Target, an alpha/beta hydrolase from Acinetobacter: MIAHSIGSVIAYNYLIQHPELKIQALITLGSPLAFRVIQCHLQQPIQRPAALCGDWINFYSDADFLSAFPLNQKPFAFTPAIINKQITTDLAHPHLIEGYLRHPEFINNLLKLLKKSA

Starting minibinder: SLENLSLEELVRIARETEREIYKDPGFKELAKKLAKELIKEMEEKGDEKAAEEFFVDAVEEVED

Modelled complex:
């Protein structure tokens, strides 16, 4: 499951509401989940979704206002932890999904996950 | 394999799951509400350019 921007918040809520799902990985890109205005609208307590059987990998960019910080503080200090990967996106358009998807770190991690599934 | 995927194909794959979730109008309405809250936050912090870029992106994601 790959989710960008607001889609990452929606994906989180979807997984929380569907604990019967078996999702092998969640990749979040440009996620605003670190904002308290977002966290206040999430079902409490904020927890690692039971539906997520594998890793949660979060790609964030210091150029992207919406995703400048990693998800490694409360309420997202889970066990197992969110794997936070800092990248640099396109400085002209730092939030756009294309900047995340073309990044070598994203491509390499996607390939690793797909090789595990094969 | 996936090593040969174009950027356009990656965007389509990444957004496919979001489209399935948005078939439920409850998630679509939540996305709109959260987008409005974020735009307000960015405008209050004085980054109107980031707010405008986010608004265009959020409309495309929700209405697709």
């Amino acid at each position: 499951m790959i989710a960008h921007s607001i889609g990452s918040v929606i994906a989180y809520n979807y997984l929380i509401q569907h604990p019967e799902l078996k999702i092998q990985a969640l990749i979040t890109l440009g996620s605003p989940l670190a904002f308290r205005v977002i966290q206040c609208h999430l079902q409490q307590p904020i927890q690692r979704p039971a539906a997520l059987c594998g890793d949660w990998i979060n790609f964030y960019s210091d150029a992207d206002f919406l995703s400048a910080f990693p998800l490694n503080q409360k309420p997202f200090a889970f066990t197992p932890a969110i794997i936070n990967k800092q990248i640099t996106t396109d400085l002209a358009h730092p939030h756009l999904i294309e900047g995340y998807l073309r990044h070598p770190e994203f491509i390499n991690n996607l390939l690793k996950l797909l090789k595990k599934s094969a | 394999s996936l090593e040969n995927l174009s950027l356009e194909e990656l965007v389509r794959i990444a957004r496919e799951t979001e489209r399935e979730i948005y078939k439920d109008p409850g998630f679509k309405e939540l996305a709109k509400k959260l987008a409005k809250e974020l735009i307000k936050e960015m405008e209050e912090k004085g980054d109107e350019k980031a707010a405008e870029e986010f608004f265009v992106d959020a409309v495309e994601e929700v209405e697709d």

All structures and binding outcomes here are model predictions, and experiments might show something different.

## Trial 1

With R15I, E18W and L38Y, the binder underperforms the starting design by a wide margin in silico. The variant cannot be placed reliably on the target. In the parent, E18 in helix 1 hydrogen-bonds to the backbone of target H4, R15 touches target I97, and L38 in helix 2 sits among target I6, P32, F35, I38 and L66. Bulky rings may crowd these sites, but no single mutation can be blamed.

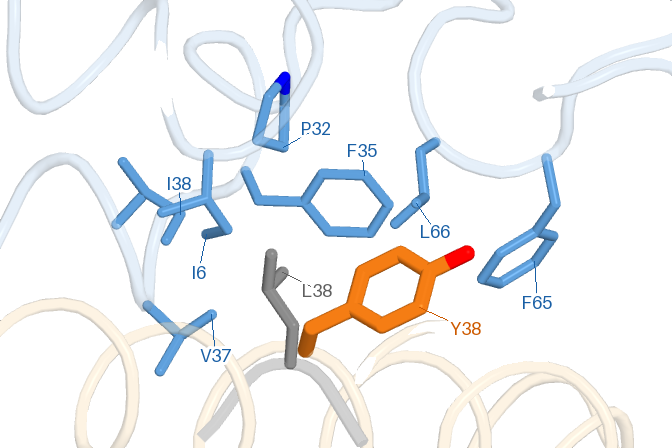
L38Y laid onto the parent's pose near target P32, F35, I38 and L66, with the old side chain gray, the new one orange and target residues blue. Here and below, any dashes link polar atoms that lie close in one sampled model; the discussion ignores those that don't recur across predictions.

## Trial 2

D47Q, in the loop between helices 2 and 3, strongly outperforms the parent in silico. The aspartate only grazes target F65, whereas glutamine rests against it. A longer, uncharged side chain plausibly suits the aromatic ring better. Binder E53 also gains a hydrogen bond to the backbone of target H95, so part of the benefit may be indirect. This variant becomes the parent.

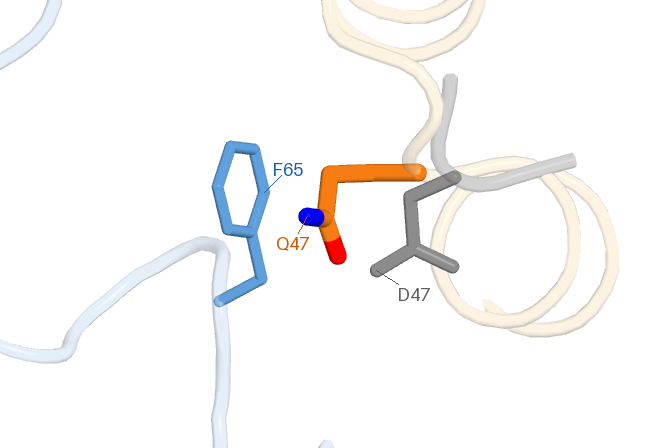
D47Q beside target F65.

## Trial 3

E37Y performs on a par with the parent in silico. The tyrosine in helix 2 keeps the glutamate's contact with target V37 and adds target H41, while binder L34 loses target I6. The extra contact brings no net benefit, and E37 stays.

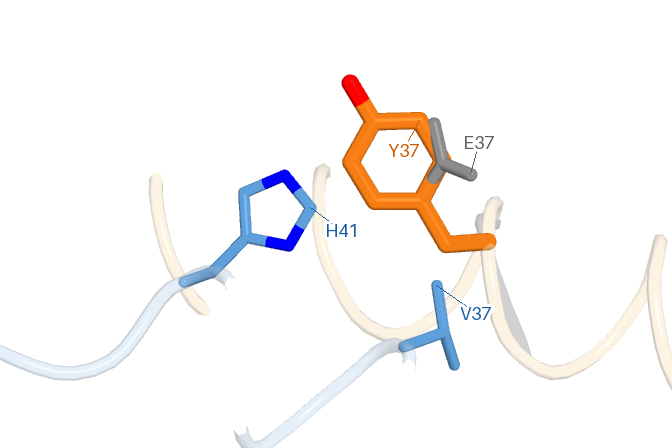
E37Y with target V37 and H41.

## Trial 4

Together, L7I, A31E and M42K badly underperform in silico. No dependable binding pose emerges. In the parent, L7 meets target E98 and L101, A31 faces target I10, and M42 lies against target F65 and L66. Putting charges against the hydrophobic partners of A31 and M42 is a likelier cause than the conservative change at position 7, though the trial does not separate them.

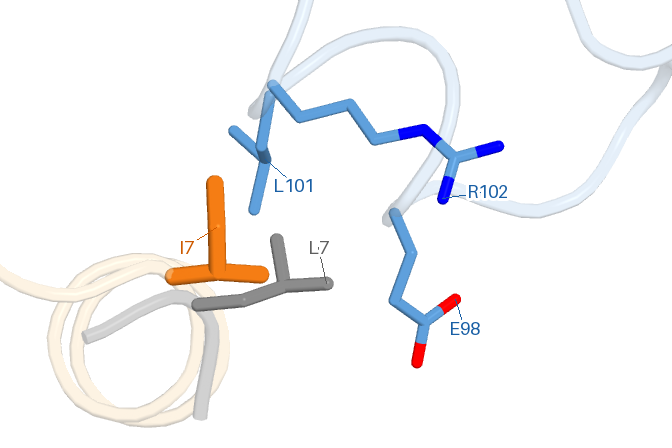
L7I near target E98, L101 and R102.

## Trial 5

The combination of V11I, F27E and L38Y underperforms the parent severely in silico. Its position on the target is too uncertain to interpret. F27E replaces a ring that covers target I10, N13, Y14 and Q17 with a carboxylate, probably a poor exchange. The other mutations add bulk, at V11 against target I97, E98 and L101 and at L38 in its hydrophobic pocket.

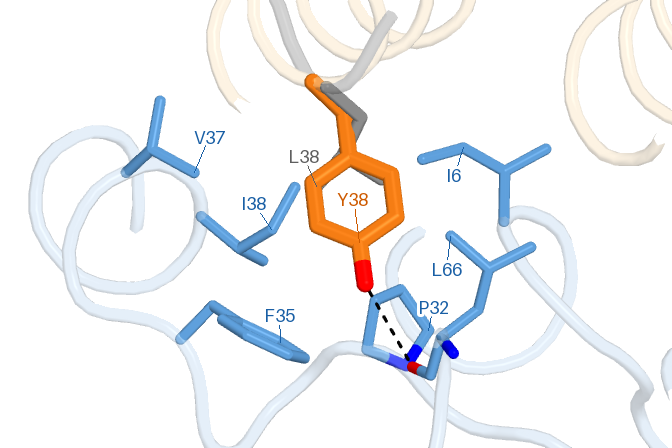
L38Y among target P32, F35, I38 and L66.

## Trial 6

On its own, E53R underperforms in silico. The parent's glutamate, in helix 3, lies along target H93, H95 and L96 and hydrogen-bonds to the H95 backbone. Arginine gives this up for a hydrogen bond to the backbone of target A92. This histidine-bearing loop appears to prefer an acceptor of glutamate's length to a long, positive donor.

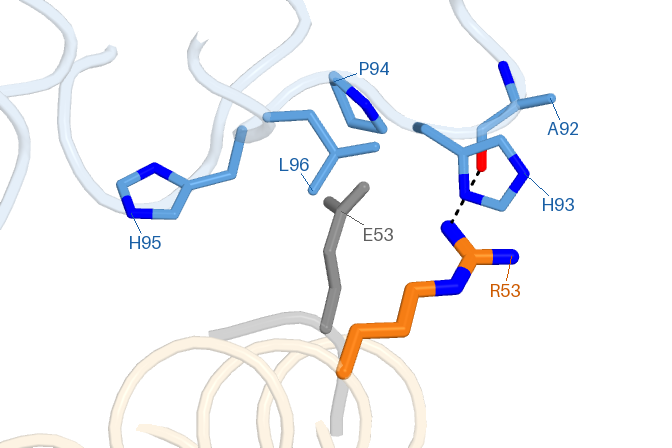
E53R at the target loop from A92 to L96.

## Trial 7

A variant carrying V11L, L38W and Q47M underperforms heavily in silico. Tryptophan keeps the leucine's partners and adds target V37, but binder L11 loses target E98 and M47 has no stable hold on target F65. In helix 1, A14 and R15 lose contacts, and E18 loses its hydrogen bond. The added bulk may be shifting the binder out of its seat.

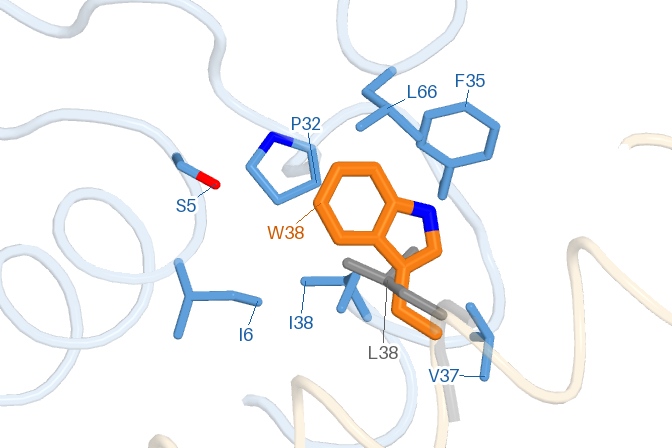
L38W among target P32, F35, V37, I38 and L66.

## Trial 8

L10Q, E53H and E61R yield a design that greatly underperforms in silico. Polar Q10 largely withdraws from target L101, and binder H53 merely brushes target A92 and H93, without the glutamate's bond to the H95 backbone. R61 still hydrogen-bonds to target H4, so the contacts point more toward positions 10 and 53.

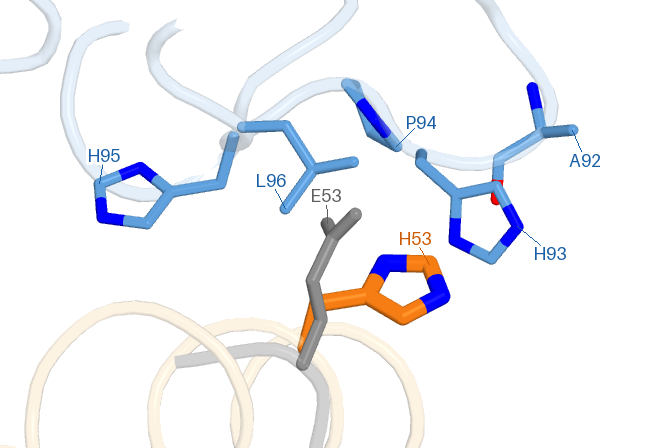
E53H near target A92, H93 and H95.

## Trial 9

Shortening the acid with E61D makes the binder underperform in silico. E61, near the end of helix 3, hydrogen-bonds to target H4, while aspartate makes no lasting contact. The charge is unchanged, which suggests that reach is what matters here.

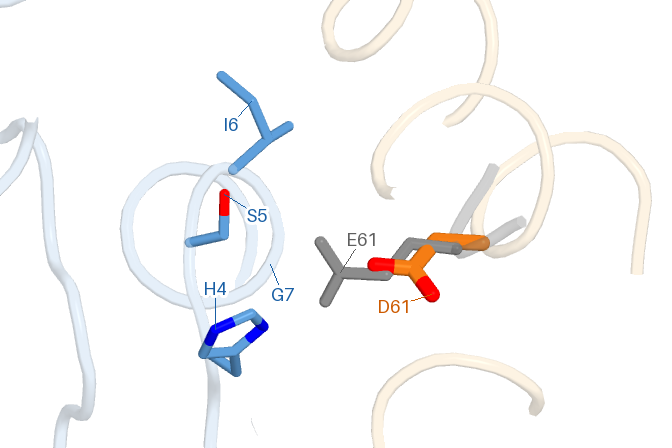
E61D beside target H4 through G7.

## Trial 10

With E37R, L38F and Q47D, the design underperforms markedly in silico. R37 trades target V37 for a hydrogen bond to target H41, F38 extends to V37, and D47 still meets target F65. Binder V11 and R15 both lose target I97, although helix 1 gains contacts near the target's N-terminus. Undoing the beneficial D47Q may contribute, as may the ring at position 38.

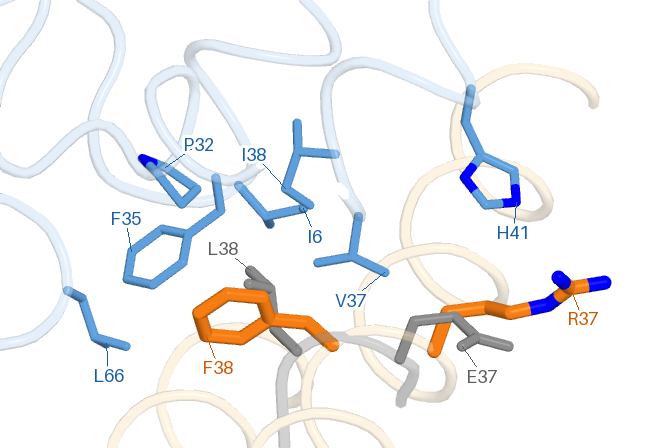
L38F and E37R with target F35, V37, I38 and H41.

## Trial 11

The pair I21L and V62I outperforms the parent in silico. The isoleucine at position 21 touches only target Y14, while leucine also reaches target I10 and A11. At position 62, a faint contact with target I6 disappears. Fuller hydrophobic coverage by L21 is the likelier explanation, though it is not tested alone, and the gain comes despite E61 losing its bond to target H4. Both mutations are carried forward.

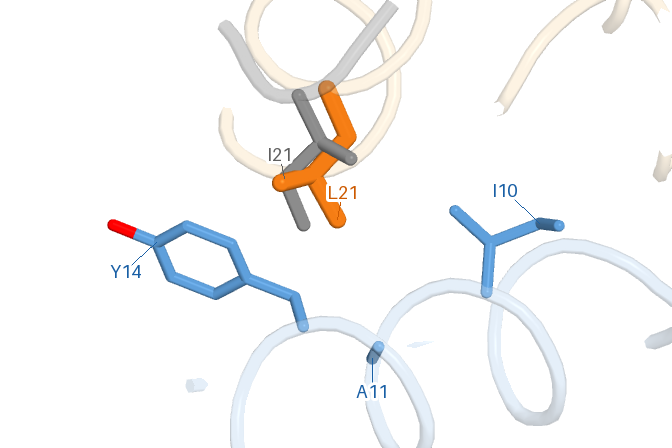
I21L against target I10, A11 and Y14.

## Trial 12

Combining R15H, F27L and A31W gives a binder that sharply underperforms in silico. Binder H15 scarcely reaches target I97, and the smaller L27 keeps target I10 and Y14 but loses Q17. W31 adds target I6 to the alanine's contact with I10. Moving the aromatic bulk one turn along helix 2 seems a poor fit, but the change at position 15 could also be responsible.

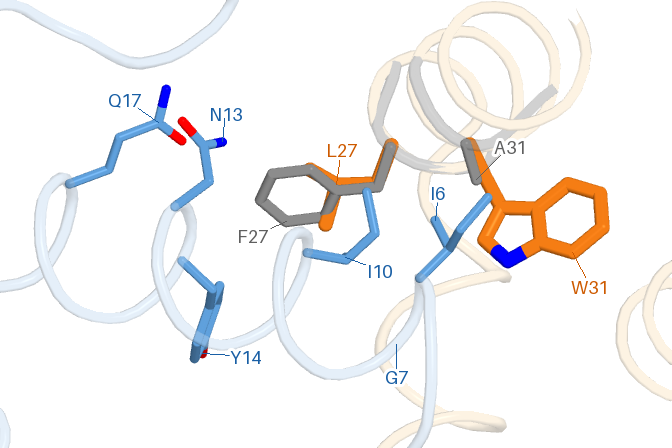
F27L and A31W near target I6, I10, Y14 and Q17.

## Trial 13

L2I, L7I and E18T together outperform the parent in silico. In the N-terminal loop, binder I2 keeps target L110 and L111 and adds L114. I7 has the same partners as the leucine, target E98 and R102. T18 gives up the hydrogen bond to the target H4 backbone and nestles against target A3 and G7, where a compact side chain may fit well. Credit cannot be divided, but L7I is evidently tolerable here. The new parent carries all three.

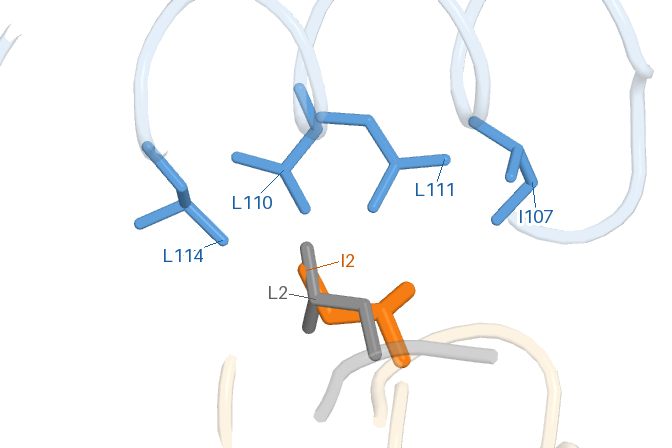
L2I beside target L110, L111 and L114.

## Trial 14

L38F with D57F underperforms by a large margin in silico. F38 again adds target V37, and F57 in helix 3 lies against target H95 as the aspartate does. Meanwhile binder E53 loses target L96, and E61 loses the hydrogen bond it makes in the parent to the backbone of target G7. The rings may disturb the seating of helix 3.

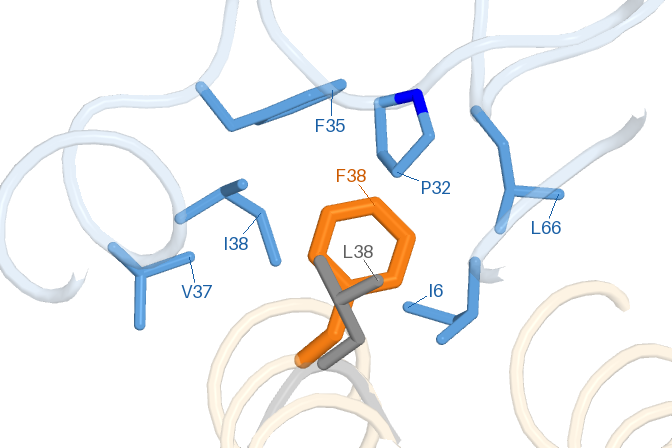
L38F among target P32, F35, V37, I38 and L66.

## Trial 15

In silico, L30M leaves performance essentially unchanged. The flexible methionine in helix 2 keeps target I10 and extends to target N13 and H41. Touching these polar residues seems to add little, and L30 is retained.

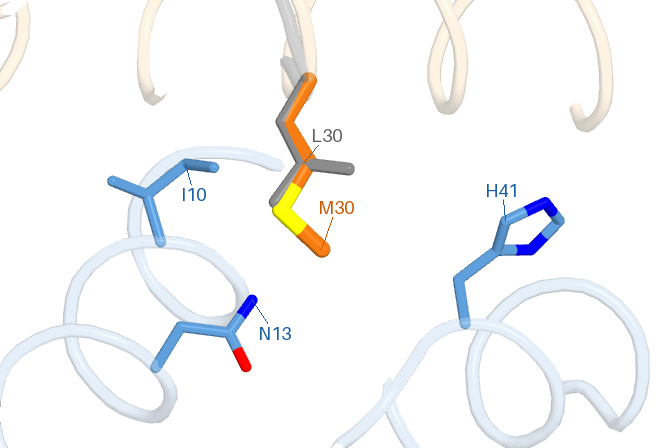
L30M with target I10, N13 and H41.

## Trial 16

The double mutant R15D, D57N underperforms the parent in silico. N57 stays against target H95 and gains a hydrogen bond to target S5. However, D15 no longer holds target I97, and binder V11 loses it too. Arginine's long aliphatic stem probably covers that isoleucine in a way a short acid cannot, and this may outweigh the new bond.

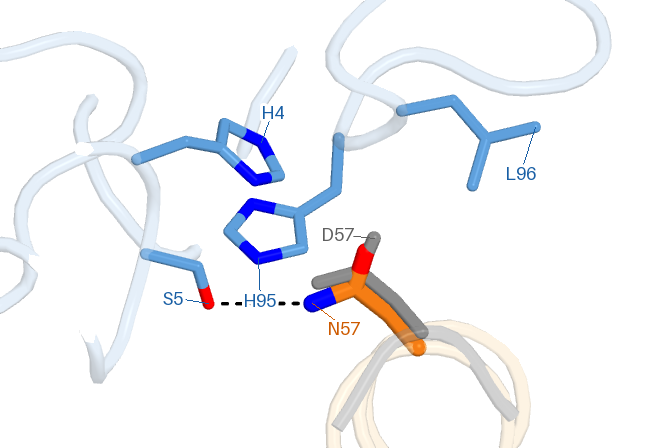
D57N near target S5 and H95.

## Trial 17

When L21D is paired with E53Q, the binder drastically underperforms in silico. D21 keeps target I10 but loses A11 and Y14, leaving a charge on a hydrophobic patch. Q53 bonds to the backbone of target A92, abandoning the glutamate's hydrogen bonds to target H93 and the H95 backbone. Either loss could be costly, and a new salt bridge from binder E8 to target R102 does not compensate.

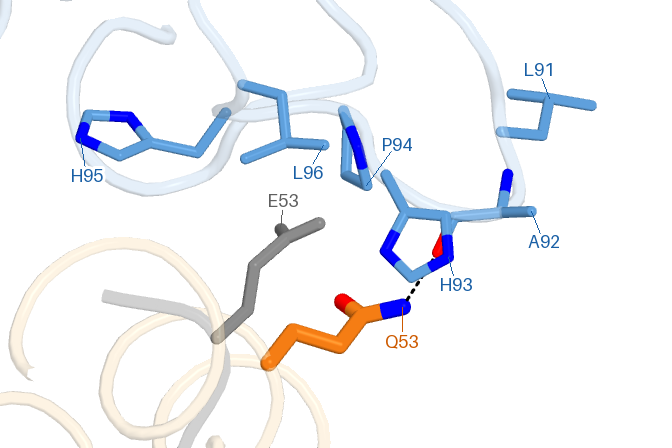
E53Q near target A92, H93, H95 and L96.

## Trial 18

I2R and L10F jointly underperform in silico. F10 keeps target L101 and adds F106 and L110, but binder R2 lets go of target L110, L111 and L114. A charged side chain is poorly matched to that leucine patch, which may mask any benefit from the phenylalanine.

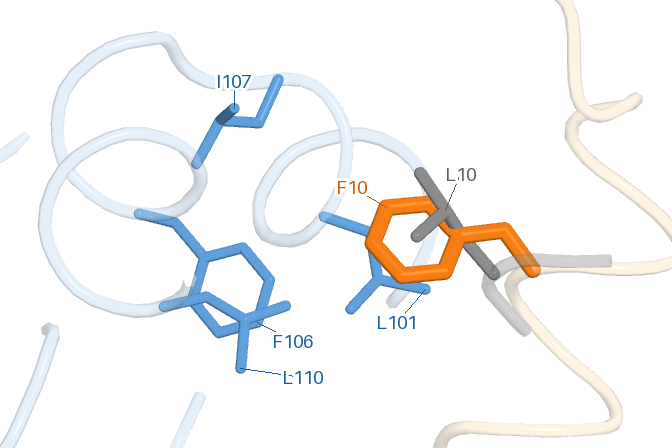
L10F with target L101, F106 and L110.

## Trial 19

A14M plus E53H underperforms the parent dramatically in silico. Binder M14 exchanges the alanine's contact with target L101 for target I2 and I97, and nearby binder L10, R15 and T17 lose their partners, suggesting that helix 1 is displaced. Histidine at position 53 again only skims target A92 and H93, so both mutations are suspect.

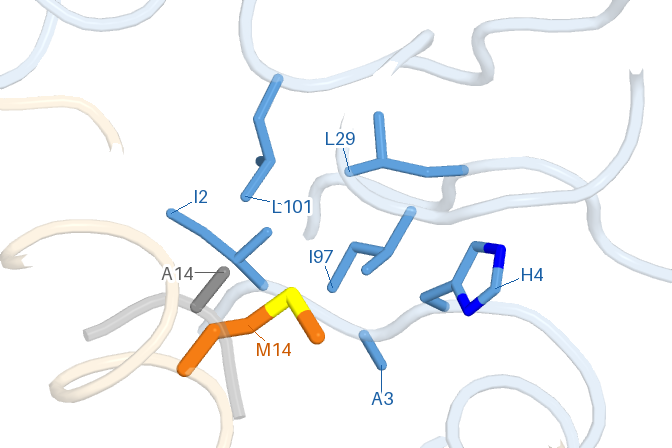
A14M near target I2, I97 and L101.

## Final design

The best design comes from trial 13. It carries L2I, L7I, E18T, I21L, D47Q and V62I, and far outperforms the starting binder in silico, with a confidently predicted interface.

Final sequence: SIENLSIEELVRIARETTRELYKDPGFKELAKKLAKELIKEMEEKGQEKAAEEFFVDAVEEIED

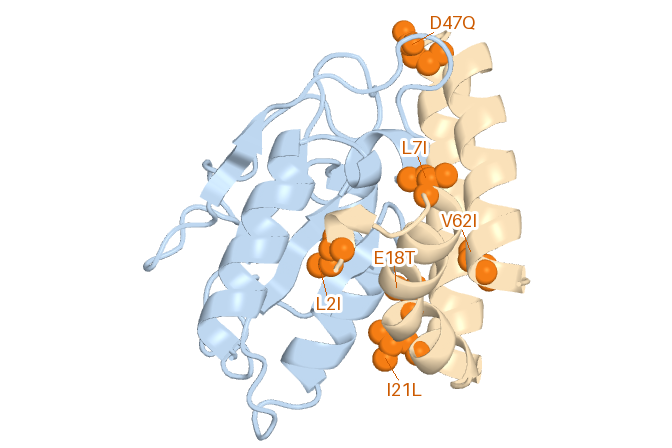
The final complex, with the target pale blue, the binder pale orange and side chains that differ from the start as orange spheres.

The predictions favor a largely hydrophobic interface with closely matched side chains. Binder I2 covers target L110, L111 and L114, while L10, V11, a small A14 and the stem of R15 cover target I97 and L101. A compact T18 fits by target A3 and G7, and L21, F27 and A31 surround target I10, with the first two also reaching Y14. Binder L38 occupies the pocket formed by target P32, F35, I38 and L66, with M42 and F54 alongside.

Among polar residues, the clearest predicted preferences come from single mutations: glutamine over aspartate at 47 beside target F65, glutamate over arginine at 53 on the target H93–L96 loop, and glutamate over aspartate at 61 near target H4 and G7.

The predictions argue against aromatic rings at 38 and against new charges on the hydrophobic contacts at 2, 21, 27, 31 and 42, although all of these appear only in combination with other mutations. Extra contacts from positions 30 and 37 bring no predicted gain by themselves.